The target is a ricin B lectin domain-containing protein from Streptomyces: MQVGSLTVTESVDGASVARCLDTHNGATGGDGPDVQVWTCNGTAVQKWALYRVPGQSSQYIVVNQGNHRCLDADLGTVGRNGQKIRAGNCNGLSAQRWRLGASGPSGGRTLVSVPDGFCLDAEATSSGKDSQPVQGFGCAGSTNQVWSWS

The starting antibody Fv, numbered sequentially along each chain, is: VH: QVQLVQSGAEVKKPGASVKVSCKASGYTFTDDEINWVRQATGQGLEWMGGMNPEDGDTGYAQKFQGRVTMTTNTAISTAYMELSSLRSEDTAVYYCVRFHETTTGSGSTGGYDPWGQGTLVTVSS VL: QSVLTQPPSASGTPGQRVTISCSGSSSNVIILAVSWYQQLPGTAPKLLIYSNNYRASGVPDRFSGSKSGTSASLAIGGLQSEDEADYYCAADVLSDDAALVFGGGTRLTVL

The predicted pose of the binder on its target:
Amino acid sequence: MQVGSLTVTESVDGASVARCLDTHNGATGGDGPDVQVWTCNGTAVQKWALYRVPGQSSQYIVVNQGNHRCLDADLGTVGRNGQKIRAGNCNGLSAQRWRLGASGPSGGRTLVSVPDGFCLDAEATSSGKDSQPVQGFGCAGSTNQVWSWS
Amino acid sequence: QVQLVQSGAEVKKPGASVKVSCKASGYTFTDDEINWVRQATGQGLEWMGGMNPEDGDTGYAQKFQGRVTMTTNTAISTAYMELSSLRSEDTAVYYCVRFHETTTGSGSTGGYDPWGQGTLVTVSS
Amino acid sequence: QSVLTQPPSASGTPGQRVTISCSGSSSNVIILAVSWYQQLPGTAPKLLIYSNNYRASGVPDRFSGSKSGTSASLAIGGLQSEDEADYYCAADVLSDDAALVFGGGTRLTVL
């Protein structure tokens, strides 16, 4: 088990900036995403524990340290670009299992959802903005799908 | 009907190896994980490891790491568990069992079903 | 020491309700989903309950499961003589040692 931040690198005013995978603390009403990209601020909702699934050498469960929920790919939208990603109650089942996939140029990795092979994707049209949506998307090797561990 | 049928009983000497087979039928073999669980006489159940037949990924219980190897032959829907450097305390019934996941809308449930009939391995000098 | 602790025995009379506990250790292991198995002498375990409270196909509705925190229970209502068996809880876990752990088992006697 490793605890740290998961970041994407985005261009903000011409500079490369690491931005953090984040849970929306207190979001319960169904508007806005449970999981988002935000300015890194060191809070517990931006810290994630990666547990290697015992019995599977290539799979991880991704646990938010602020709310103790797990990164979860909605099975109702499997295989569709824009797949819903949420912080769900941890159950260890396939919707909550992720593989580390292709490496990016700077040493980050894709996070690949086990049920459909889609990548965790920071939505590109909101790049650099707080509350940036996170989704499942076909793996393209683009920088908005490459997550660095720190 | 989903079924797992295991190879017959084995008698081995300490230091030998044993390889147990588990033939699956009634489902697509590569869809579901196969796990191995053993039970010594009069004792409880102990998970040994599991494997994903789709990609060949395996994971072993720490206790058996280095002594156990799990493989498949997908052409004949058969899983294998090989345990080496056998000791008398390895005397047990060895089970294969399928883990099957079922979707429940946006999420899922999963269970270990069915179990093979078991294979008795006796290790005696 | 087991991650999951069950009483070694339980008993009841026909028609009664019996509850078998399964208590988890909270340290070094995260318990995800709990399942329950019945084992008759000389046979393989049979799945009764999976994902905490779902009954397996063909299991009578007098069997029920529940989970609260790291503790789980199997309840058997309307106890029958054929329910005399060994019962095991199991949990899918996040741990360094194993992906699946079993309780020590409970021998149920129907008096």

All structures and effects on binding described here are computed predictions, not measurements.

## Heavy G50Y

What happens when tyrosine replaces a CDR-H2 glycine in heavy G50Y? The replacement is predicted to be strongly deleterious. The glycine only grazes target G55, and with tyrosine the antibody cannot be placed reliably, perhaps because the ring has no room. The starting design remains the running best.

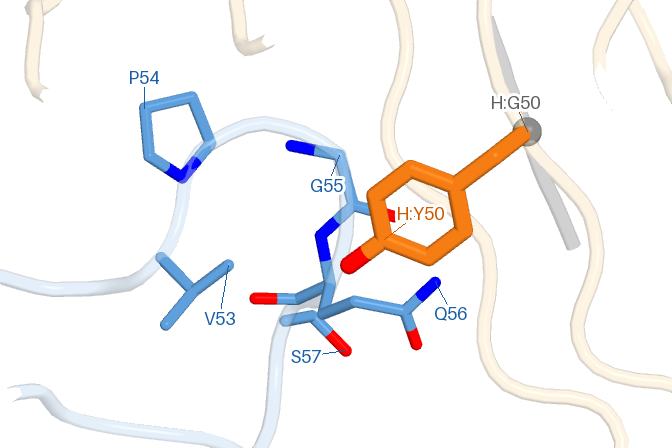
Heavy G50Y is overlaid on the earlier pose, with the old side chain gray, the new one orange and target V53 to S57 blue. Throughout, dashed lines are the polar contacts of just the one model drawn; the text goes by what most predictions agree on, which may be fewer bonds.

## Heavy S108W

How does CDR-H3 respond to heavy S108W? The modelled interface deteriorates sharply. The small serine brushes target L75 and L93. Although leucines are plausible partners for tryptophan, this candidate has no dependable binding mode, which suggests that the ring is too bulky here.

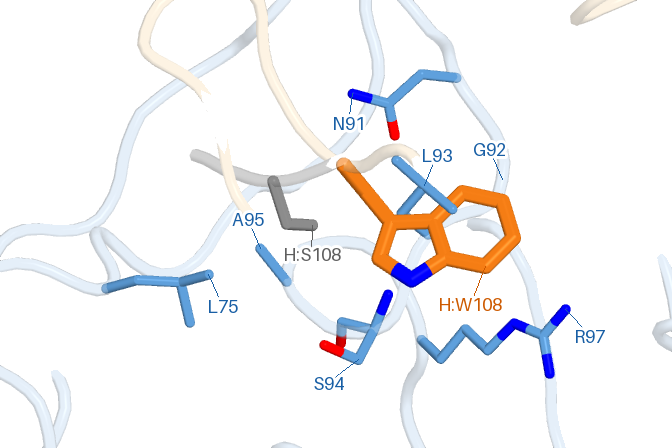
Heavy S108W is overlaid on the earlier pose near target L75, L93, S94 and R97.

## Heavy G110F + light I30F

What do two phenylalanines, heavy G110F + light I30F, do together? They are predicted to impair binding severely. Beforehand, heavy G110 just reaches target L93 and light I30 rests against target Y51. Afterwards, the complex is too uncertain to read. Either ring might crowd its neighbours, but their effects cannot be separated.

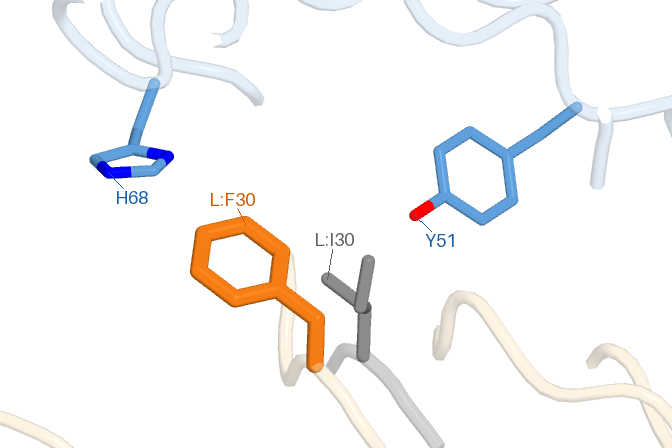
Light I30F is shown with target Y51 and H68.

## Heavy T58S + light A99W

What comes of shrinking one side chain and enlarging another in heavy T58S + light A99W? The pair is predicted to be neutral. Heavy position 58 keeps a faint contact with target G55 and loses one with S57. The tryptophan retains alanine's packing against target P54 and adds V53. The extra contact brings no clear net gain, and neither replacement is kept.

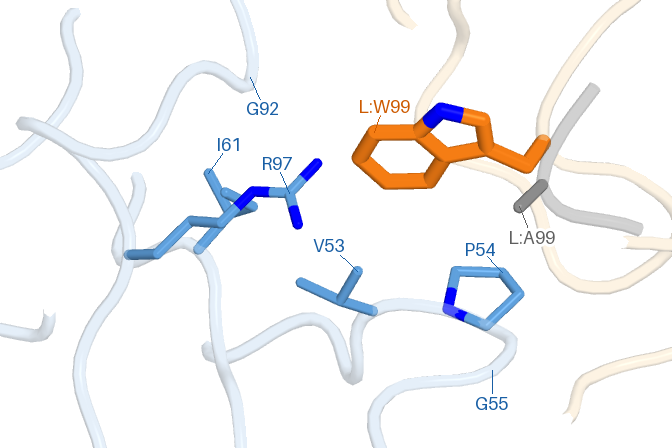
Light A99W is shown with target residues including V53, P54, G55 and I61.

## Heavy T109M

How does heavy T109M fare in CDR-H3? It is predicted to be highly deleterious. Threonine only skims target L93, so lost contacts hardly explain why the candidate has no reliable pose. The short, branched, polar side chain may help shape the loop in a way methionine cannot.

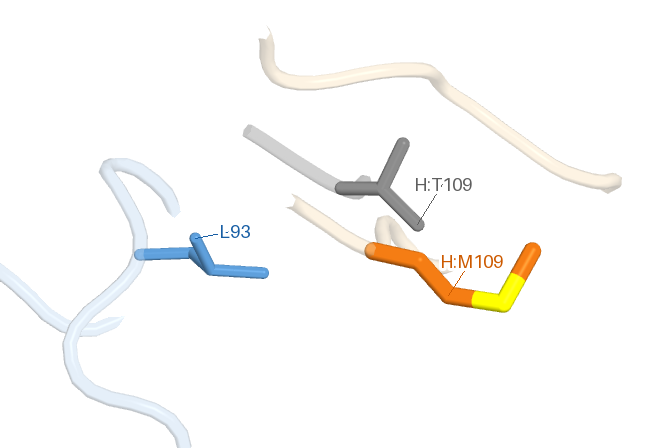
Heavy T109M is shown beside target L93.

## Heavy T103I + light V93M

What follows from changing both third CDRs with heavy T103I + light V93M? The modelled interface improves greatly, and this candidate becomes the running best. Heavy I103 lies against target L75 as threonine did, and exchanging a hydroxyl for hydrocarbon plausibly suits that leucine. Light M93, like valine, only grazes target P54.

Elsewhere, heavy W47 gains packing against target P54, heavy T58 forms a backbone hydrogen bond with target S57, and light I30 reaches target V63, while light A99 loses its packing against target P54. Neither replacement can be credited alone.

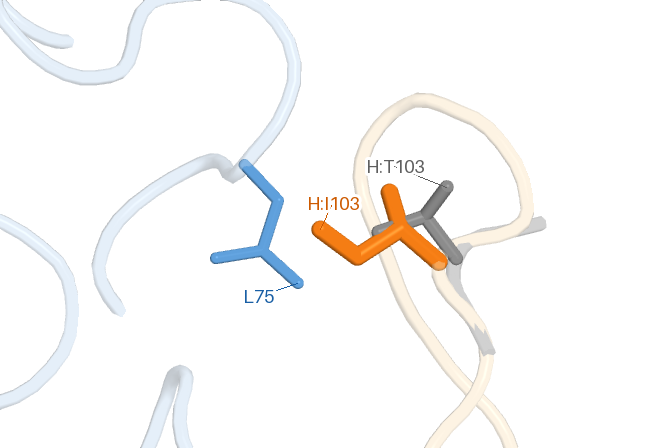
Heavy T103I is shown beside target L75.

## Heavy G50Y in a new background

Does heavy G50Y behave differently on this running best? It is again predicted to impair binding severely. Where glycine brushed target G55, tyrosine hydrogen-bonds to the backbone of target P54. However, heavy W47 loses its packing against target P54 and G55, and the salt bridge from heavy E33 to target R97 breaks. The ring seems to win one bond by pushing its neighbours out of place.

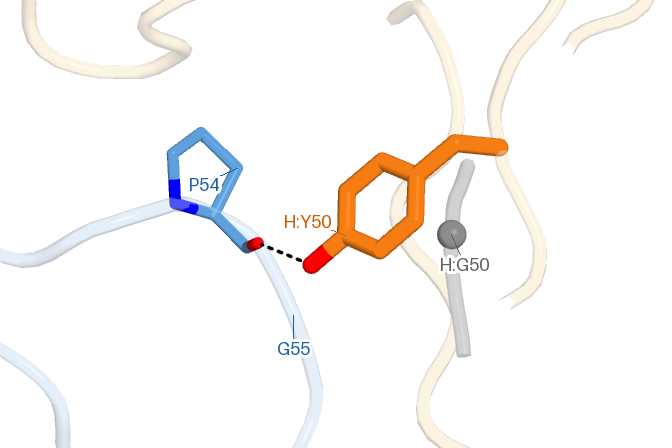
Heavy G50Y is shown with target P54 and G55.

## Heavy N52M + light L94M

What is the effect of two methionines, heavy N52M + light L94M? The modelled interface deteriorates markedly. Heavy N52 lightly touches target Q56, Q59 and R99, whereas methionine reaches only Q56. Light M94 keeps leucine's packing against target Y51 and I61 but gives up P54. Losing either the polar amide or leucine's branched shape could be responsible.

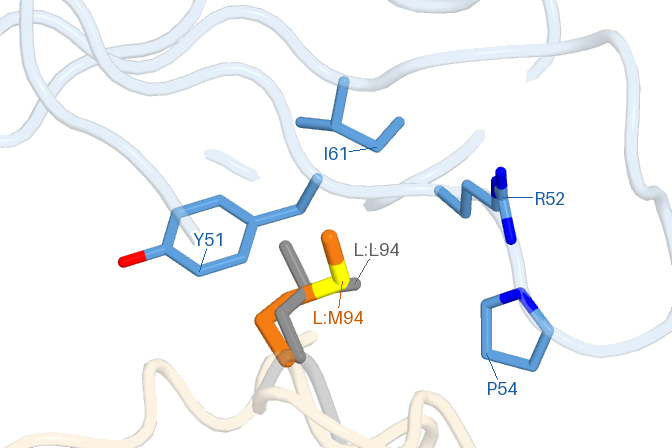
Light L94M is shown with target Y51, R52, P54 and I61.

## Light A98P

How does CDR-L3 take a proline, light A98P? The replacement is predicted to be beneficial and joins the running best. Alanine sits against target P54, while proline contacts both R52 and P54. Its compact ring adds surface and may also steady the loop by restricting the backbone.

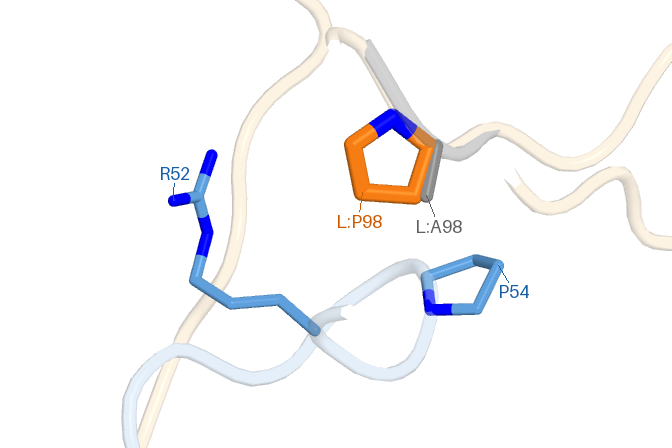
Light A98P is shown with target R52 and P54.

## Light I30D

What does a negative charge do in CDR-L1? Light I30D is predicted to impair binding and is not kept. Isoleucine nestles against target Y51 and V63, but aspartate makes no lasting contact. A carboxylate probably prefers water to this largely nonpolar patch.

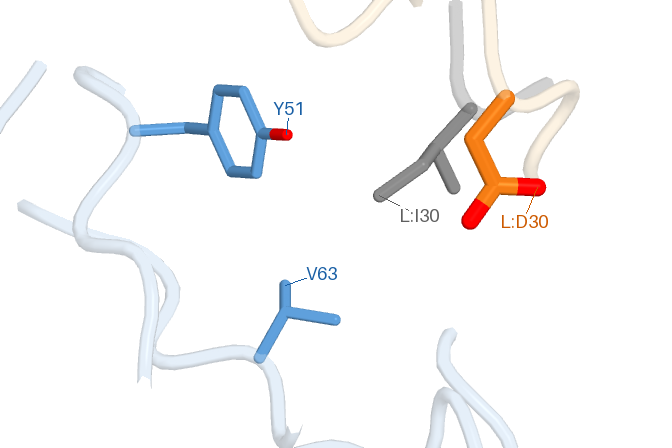
Light I30D is shown with target Y51 and V63.

## Heavy G59A

How much does one methyl group matter in heavy G59A? The predicted effect is neutral, so the running best keeps glycine. Alanine preserves the backbone hydrogen bond to target G55 and adds packing against G55 and Q56, but heavy T58 loses its backbone bond to target S57. Gain and loss may cancel.

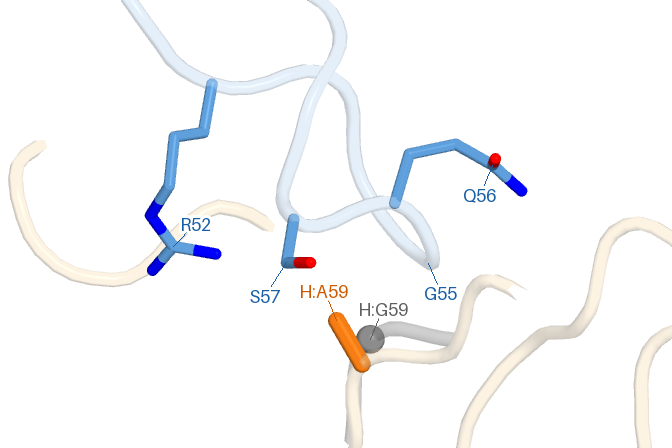
Heavy G59A is shown with target R52, G55, Q56 and S57.

## Light P98Y

What if the proline gives way to tyrosine, light P98Y? The modelled interface deteriorates greatly, and proline stays. Tyrosine keeps target P54 and trades R52 for V53 and I61. Meanwhile, heavy W47 loses its packing against target G55, heavy D55 its salt bridge to target R99, and heavy D57 a hydrogen bond to target S58. The larger ring appears to disturb how the heavy chain sits.

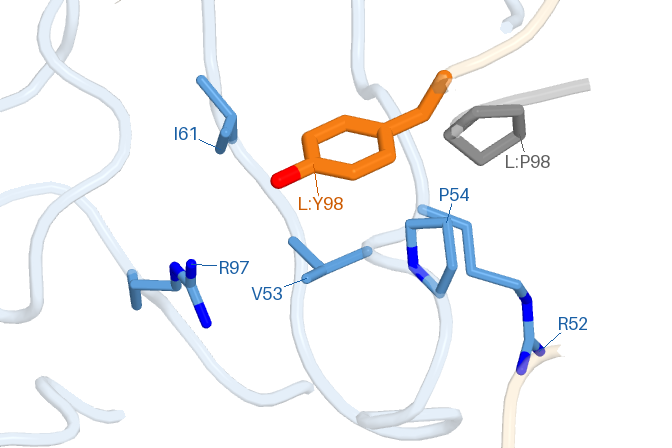
Light P98Y is shown with target R52, V53, P54, I61 and R97.

## Light I30Q + light A99W

How does the combination light I30Q + light A99W fare? It is predicted to be strongly deleterious. Light I30 had packed against target Y51 and V63, and light A99 had grazed target P54, but now no trustworthy pose emerges. Polar glutamine is a suspect, given the aspartate result. However, the tryptophan now neighbours light P98 and may also contribute.

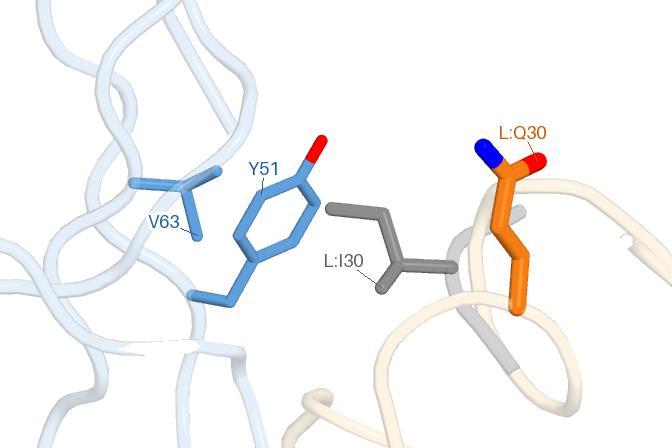
Light I30Q is overlaid on the earlier pose beside target Y51 and V63.

## Heavy G50D + heavy G110Y

What happens when two glycines gain side chains in heavy G50D + heavy G110Y? The pair is predicted to impair binding severely. The glycines lightly touch target G55 and L93, respectively, and without them the antibody has no reliable placement. Tight space or a need for glycine's backbone freedom would fit every candidate at these positions, although heavy G110 is never changed alone.

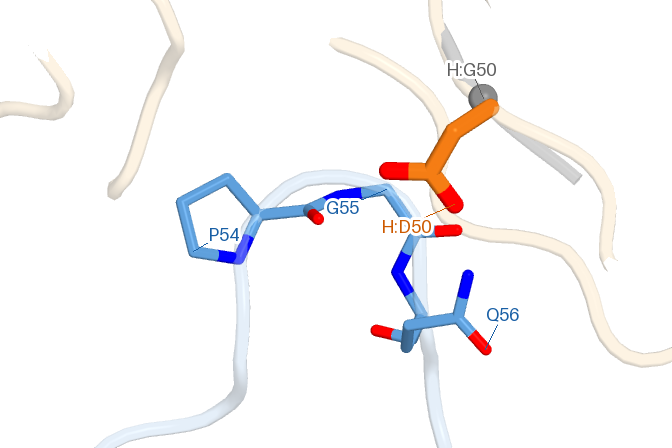
Heavy G50D is overlaid on the earlier pose beside target P54, G55 and Q56.

## Heavy S108Y

How does tyrosine compare with serine in heavy S108Y? The modelled interface deteriorates sharply. Serine's faint contacts with target L75 and L93 give way to packing against S94 and R97 and a backbone hydrogen bond to S94, and the antibody shifts. Heavy E33 gains contacts with target Q56 and S57 but loses its salt bridge to R97. The bridge from heavy D55 to target R99 also goes, as does the packing of heavy W47 against target G55. As with tryptophan, a large ring seems incompatible with the original pose.

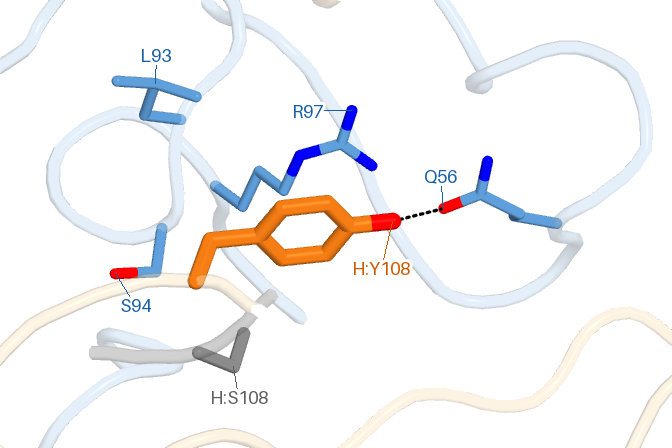
Heavy S108Y is shown near target Q56, L93, S94 and R97, with the earlier binder overlaid on the new pose.

## The resulting design

The best design overall carries heavy T103I + light V93M + light A98P and is predicted to bind far better than the start, with a confidently modelled interface: VH: QVQLVQSGAEVKKPGASVKVSCKASGYTFTDDEINWVRQATGQGLEWMGGMNPEDGDTGYAQKFQGRVTMTTNTAISTAYMELSSLRSEDTAVYYCVRFHETITGSGSTGGYDPWGQGTLVTVSS VL: QSVLTQPPSASGTPGQRVTISCSGSSSNVIILAVSWYQQLPGTAPKLLIYSNNYRASGVPDRFSGSKSGTSASLAIGGLQSEDEADYYCAADMLSDDPALVFGGGTRLTVL

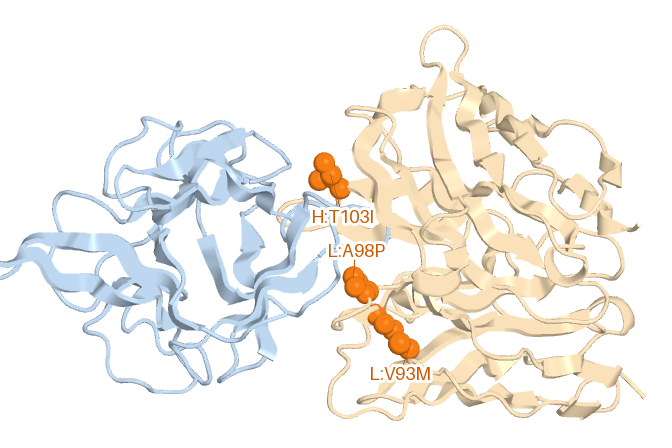
The final complex is shown with the target pale blue, the binder pale orange and the side chains that differ from the start as orange spheres.

The predictions favor nonpolar side chains on two target patches. On one, light I30 and L94 cover target Y51, I61 and V63, while light P98 and heavy W47 meet target P54. On the other, heavy I103 and F99 meet target L75 and L93, with light L32 against target C90 and N91.

The favored pose also uses acidic side chains. Heavy E33 and D55 pair with target R97 and R99, heavy D57 hydrogen-bonds to target S57 and S58, and heavy E101 to target S94. Heavy T58, G59 and S106 add backbone bonds to target S57, G55 and L75, respectively.

The predictions also favor keeping heavy G50, S108 and T109 and, less certainly, heavy N52 and G110, even though these scarcely touch the target. They disfavor a negative charge at light position 30, and aromatic rings at heavy positions 50 and 108 or light position 98, where new local contacts come at the cost of salt bridges and packing elsewhere.